The target is a bacterial cupin.

Target sequence: MDTTTVVPAVPSVPSVAFLADAATADLPPASPKPTSTTGQQETTRTLWQSPDGLAEVGVWECDPGHFTATRDGYDEFCQVLAGSATIRTEGGEAVELRPGSTLAMPAGWRGTWEVHETLRKVYVLRTHKAGA

Starting minibinder sequence: ETLFEYLRRRARDEEEFYRLFYEYLREHHPEFAEAAAAAGFDIDELAASGNYLVYRAIYRLFRAYAGASFDILIQ

All structures, and whether each change helps or hinders binding, are computational predictions that no measurement has confirmed.

The first trial, p.Glu15Leu in binder helix 2, is favored by the calculation and becomes the baseline. Glu15 only grazes target Asp72, whereas leucine rests against it. Removing a negative charge near that aspartate probably helps, although the binder's Leu53 contact with target Leu125 and Arg60 salt bridge to target Glu56 are lost.

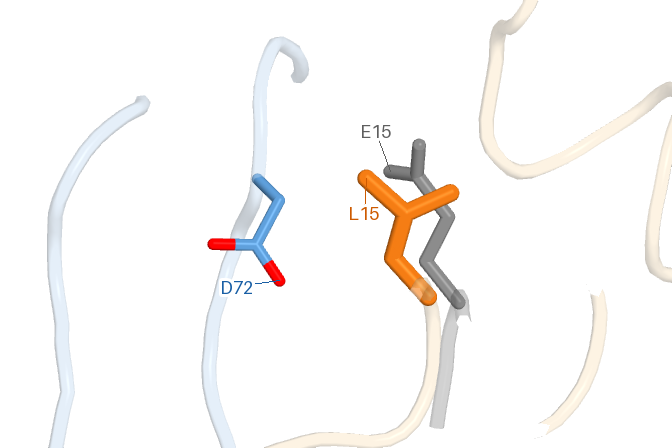
The p.Glu15Leu substitution beside target Asp72, with the old side chain gray, the new one orange and target residues blue. In every panel, a dashed line is a polar contact in that particular model; the text counts only contacts that most of the models share.

Combining p.Phe4Val, p.Arg8Tyr and p.Asp13Arg is disfavored. In helix 1, Val4 loses phenylalanine's contacts with target Pro32 and Pro34, while Tyr8 lies along that loop but gives up a hydrogen bond to the target's Ser36 backbone. Arg13 forms a salt bridge with target Asp72, yet sits near the like charge of target Arg110. The individual effects cannot be separated.

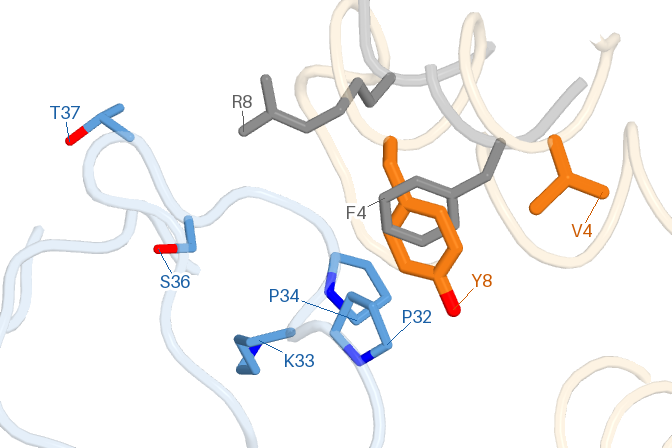
The p.Arg8Tyr and p.Phe4Val substitutions with target residues Pro32 to Thr37.

The calculation favors p.Asp13Ser with p.Leu53Ile, and both enter the baseline. In a binder loop, Ser13 replaces a like-charge pairing with a hydrogen bond to target Asp72. In helix 5, Ile53 keeps leucine's contacts with target Ala55 and Glu56 and adds Gln49 and Leu125. Either relieved repulsion or a closer fit to the strands could explain the gain.

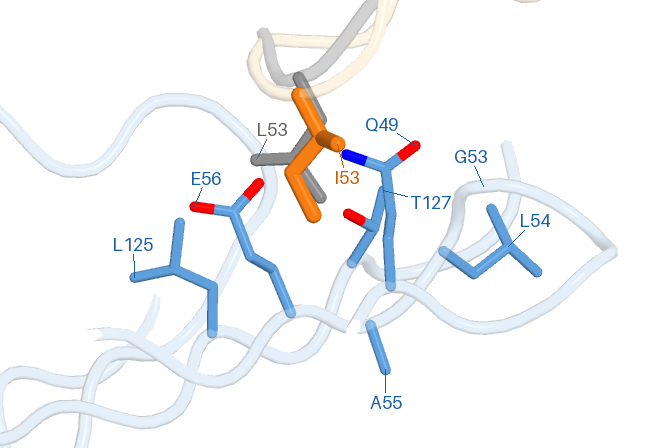
The p.Leu53Ile substitution with target residues including Gln49, Ala55, Glu56 and Leu125.

On its own, p.Arg8Ile is disfavored. Arginine donates hydrogen bonds to the backbone of target Pro34 and Ser36, while isoleucine merely leans on Pro34. This exposed backbone appears to need a polar partner.

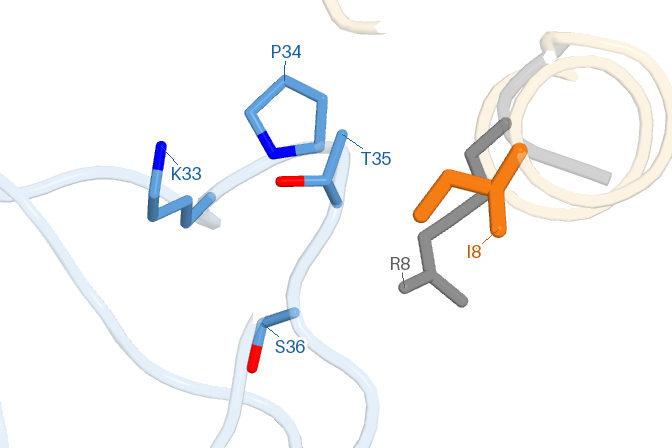
The p.Arg8Ile substitution with target residues Lys33 to Ser36.

The next trial, p.Phe17Arg in helix 2, is strongly disfavored by the calculation. Phe17 lies against target Pro34, but with arginine no reliable arrangement of the complex emerges. Aromatic rings suit proline's nonpolar surface, so losing this one may undermine the interface or the binder's own packing.

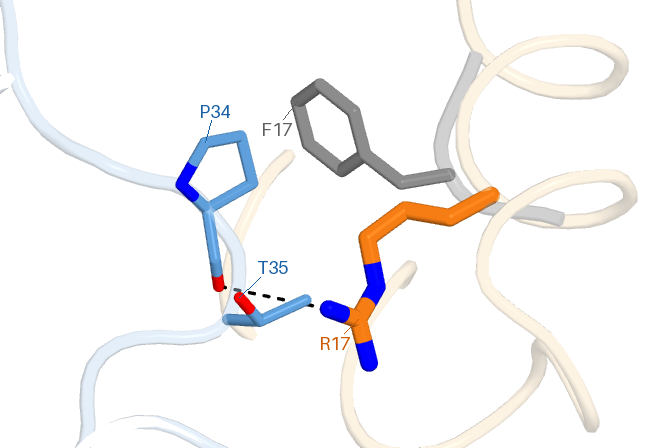
The p.Phe17Arg substitution with target Pro34 and Thr35.

Also in helix 2, p.Glu14Pro is disfavored. Proline touches target Thr35 and Thr70 and removes a like charge near target Glu42, but it forfeits glutamate's salt bridge to target Lys33. That bridge may outweigh the gains, and proline also constrains the backbone.

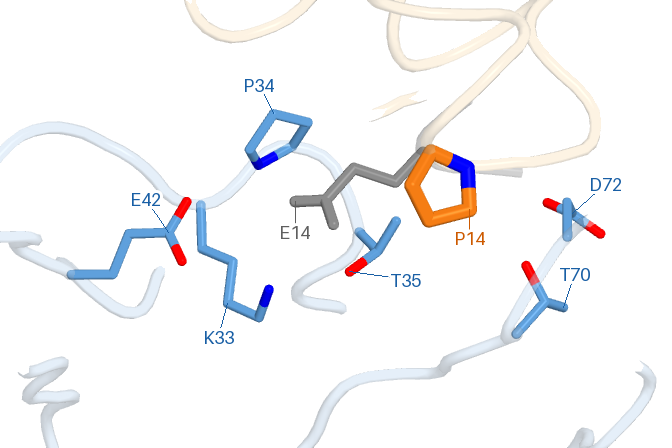
The p.Glu14Pro substitution with target residues including Lys33, Thr35, Glu42 and Thr70.

Together, p.Leu15Phe, p.Tyr52Trp and p.Arg56Ile are strongly disfavored. In the baseline, Leu15 meets target Asp72, Tyr52 in helix 5 covers target Tyr74 and Leu125, and Arg56 pairs with target Glu56. The larger rings might crowd the interface, and isoleucine cannot form a salt bridge, but the variant's placement is too uncertain to reveal the cause.

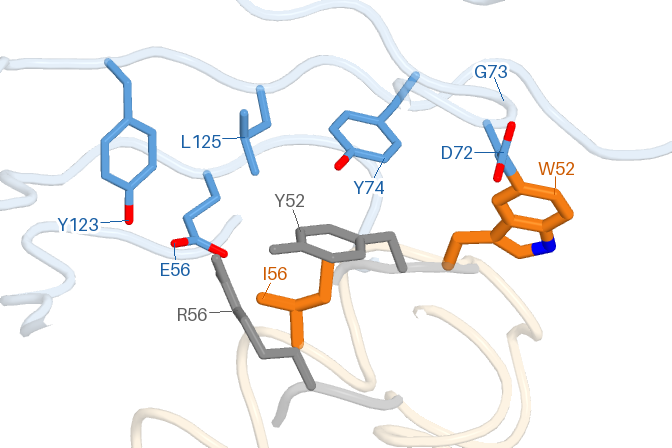
The p.Tyr52Trp and p.Arg56Ile substitutions with target residues including Glu56, Tyr74 and Leu125.

The calculation disfavors p.His4 in place of Phe4, the substitution p.Phe4His. Histidine retains contact with target Pro34 but loses Pro32, suggesting that a smaller, more polar ring covers these prolines less well.

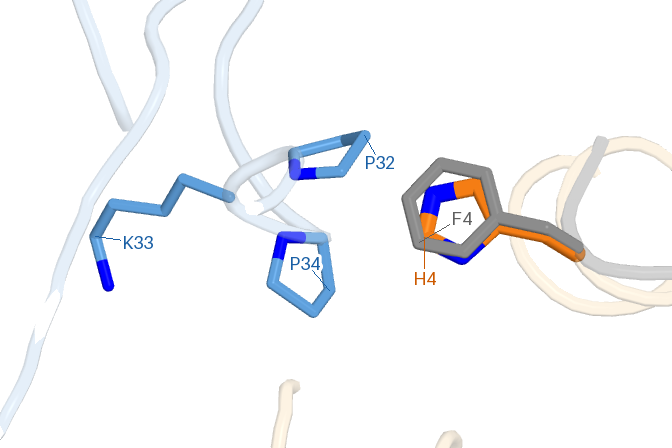
The p.Phe4His substitution with target Pro32, Lys33 and Pro34.

The combination of p.Tyr52Phe, p.Arg56Lys and p.Arg60Asp is about neutral in the calculation, and the baseline stands. Phe52 preserves the contacts with target Tyr74 and Leu125, so the tyrosine hydroxyl seems dispensable. Lys56 loses the salt bridge to target Glu56, and Asp60 loses the hydrogen bond to target Thr44. New hydrogen bonds from binder Arg63 to the backbone of target Pro29 and Ala30 may compensate.

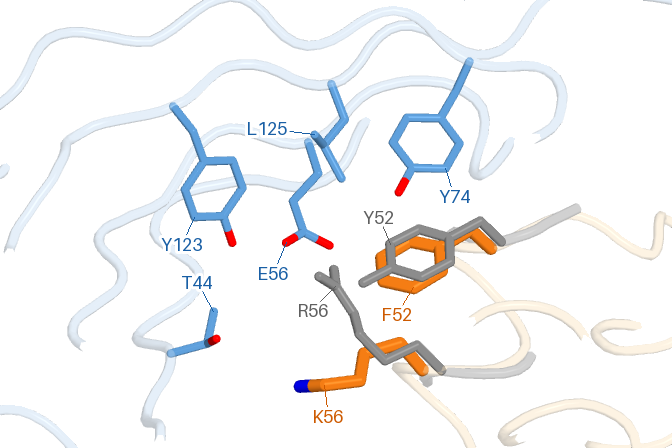
The p.Tyr52Phe and p.Arg56Lys substitutions with target residues including Thr44, Glu56, Tyr74 and Leu125.

A trial of p.Arg8Gln, p.Ala39Gln and p.Val54Ala is favored, and all three are carried forward. Gln8 keeps the hydrogen bonds to the backbone of target Pro34 and Ser36 and adds Lys33, as befits an amide that can both donate and accept. Binder Tyr18 also settles against target Pro34. Neither Gln39 in helix 3 nor Ala54 in helix 5 makes lasting contact with the target, so Gln8 is a plausible but unisolated source of the gain.

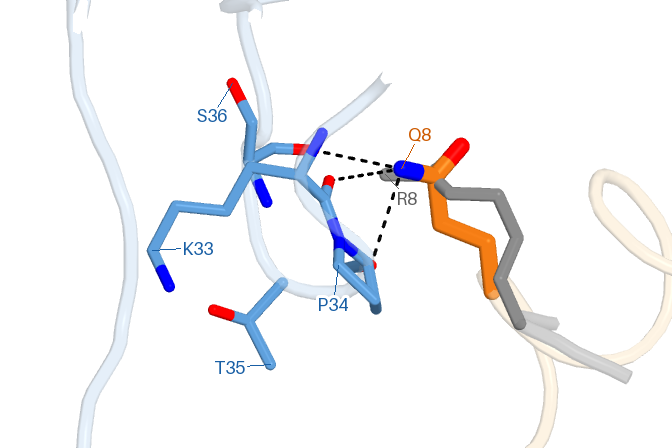
The p.Arg8Gln substitution with target residues Lys33 to Ser36.

Pairing p.Tyr52Asp with p.Arg56Met is strongly disfavored. Asp52 still touches target Tyr74 but loses Leu125 and brings a negative charge near target Asp72. Met56 trades its salt bridge for contact with Tyr74. The binder shifts, breaking the links from Ser13 to target Asp72 and from Glu14 to target Lys33, so the disruption reaches beyond helix 5.

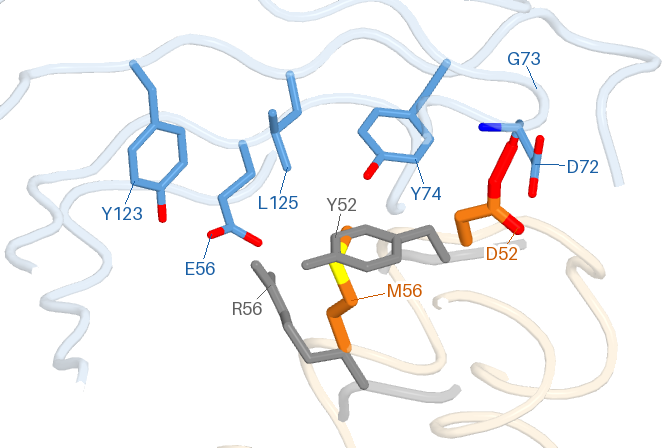
The p.Tyr52Asp and p.Arg56Met substitutions with target residues including Glu56, Asp72, Tyr74 and Leu125.

The calculation strongly disfavors p.Gln8Val with p.Tyr52Val. Val8 touches target Pro34 but cannot reproduce glutamine's hydrogen bonds. Val52 reaches only target Tyr74, and both it and binder Ile53 lose target Leu125. Shortening these side chains probably weakens both patches of the modelled interface.

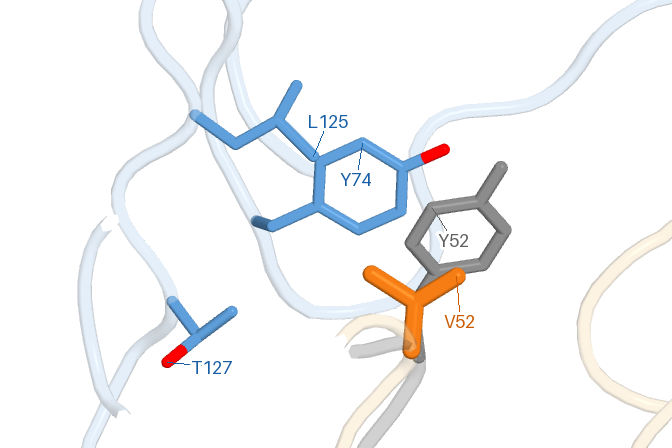
The p.Tyr52Val substitution with target Tyr74, Leu125 and Thr127.

When p.Leu15Val, p.Tyr18His and p.Arg63Leu are made together, the result is disfavored. Val15 still meets target Asp72, and position 63 only brushes the target near Ser31 before and after. The clearest change is that His18 largely loses tyrosine's contact with target Pro34, which may account for the decline.

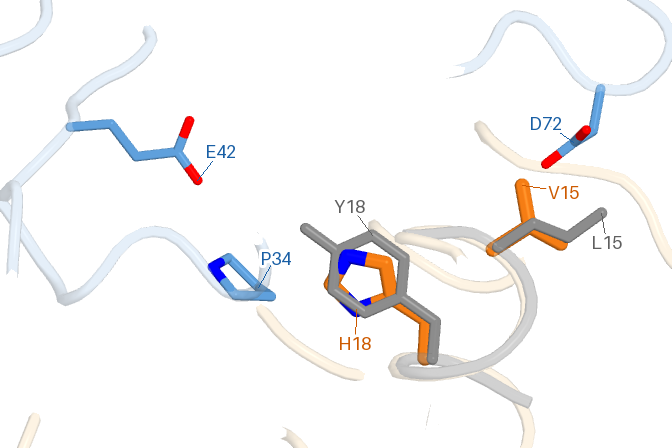
The p.Leu15Val and p.Tyr18His substitutions with target Pro34, Glu42 and Asp72.

The single substitution p.Phe4Ala is disfavored by the calculation. Alanine's methyl group holds neither target Pro32 nor Pro34, and a new contact between binder Glu14 and Pro34 apparently does not replace the ring.

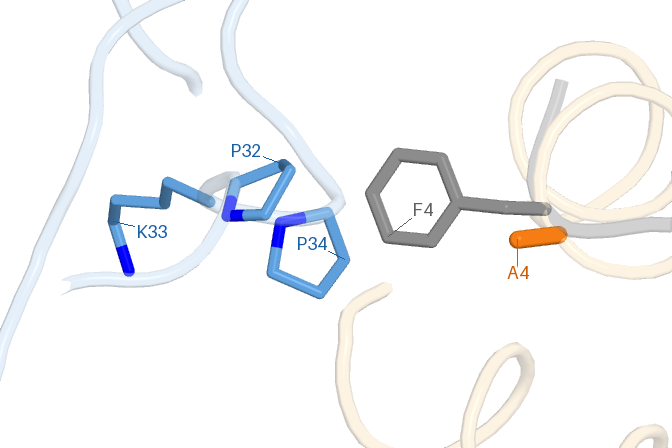
The p.Phe4Ala substitution with target Pro32, Lys33 and Pro34.

Making p.Ser13Ala alongside p.Arg56Asn is disfavored. Alanine lacks the hydroxyl that bonds to target Asp72, and asparagine loses the salt bridge to target Glu56. Binder Arg60 moves its hydrogen bond from target Thr44 to Thr46. Since an earlier trial tolerated losing the same salt bridge, the missing serine may matter more, though it is not tested alone.

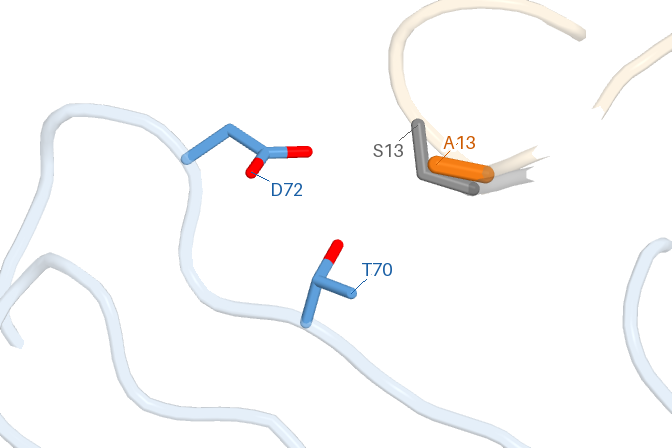
The p.Ser13Ala substitution with target Thr70 and Asp72.

The calculation disfavors p.Phe4Leu with p.Leu15Ile. Leu4 only skims target Pro32 and loses Pro34, while Ile15 maintains contact with target Asp72. Hydrogen bonds from binder Gln8 to target Ser36 and from binder Ser13 to target Asp72 also disappear. As with the other replacements of Phe4, poorer coverage of the prolines is a likely contributor.

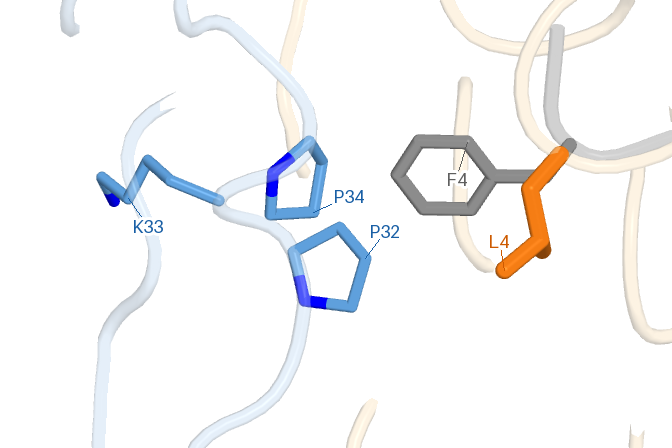
The p.Phe4Leu substitution with target Pro32, Lys33 and Pro34.

The best design carries p.Arg8Gln, p.Asp13Ser, p.Glu15Leu, p.Ala39Gln, p.Leu53Ile and p.Val54Ala. It is strongly favored over the starting design, and its interface is predicted with confidence.

Final sequence: ETLFEYLQRRARSELEFYRLFYEYLREHHPEFAEAAAAQGFDIDELAASGNYIAYRAIYRLFRAYAGASFDILIQ

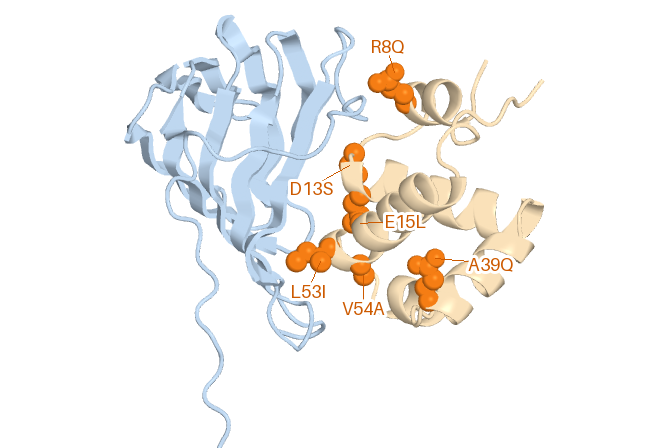
The final complex, with the target pale blue, the binder pale orange and side chains that differ from the start shown as orange spheres.

Along the target's Pro32 to Ser36 loop, the predictions favor aromatic rings against the prolines, supplied by binder Phe4, Phe17 and probably Tyr18. They also favor a side chain at binder position 8 that hydrogen bonds to the loop's backbone, such as glutamine, and Glu14 opposite target Lys33. Near target Asp72, the preferred binder residues are uncharged: serine at 13 and leucine at 15.

On the target's strands, the predictions favor tyrosine or phenylalanine at binder position 52, spanning target Tyr74 and Leu125, with isoleucine at 53 against target Ala55 and Leu125. Binder Arg56 and Arg60 add polar contacts with target Glu56 and Thr44 but appear replaceable in at least one combination. The changes to avoid, by these predictions, are shrinking or charging the aromatic contacts, putting a nonpolar residue at position 8 or proline at 14, and placing acidic side chains beside target Asp72.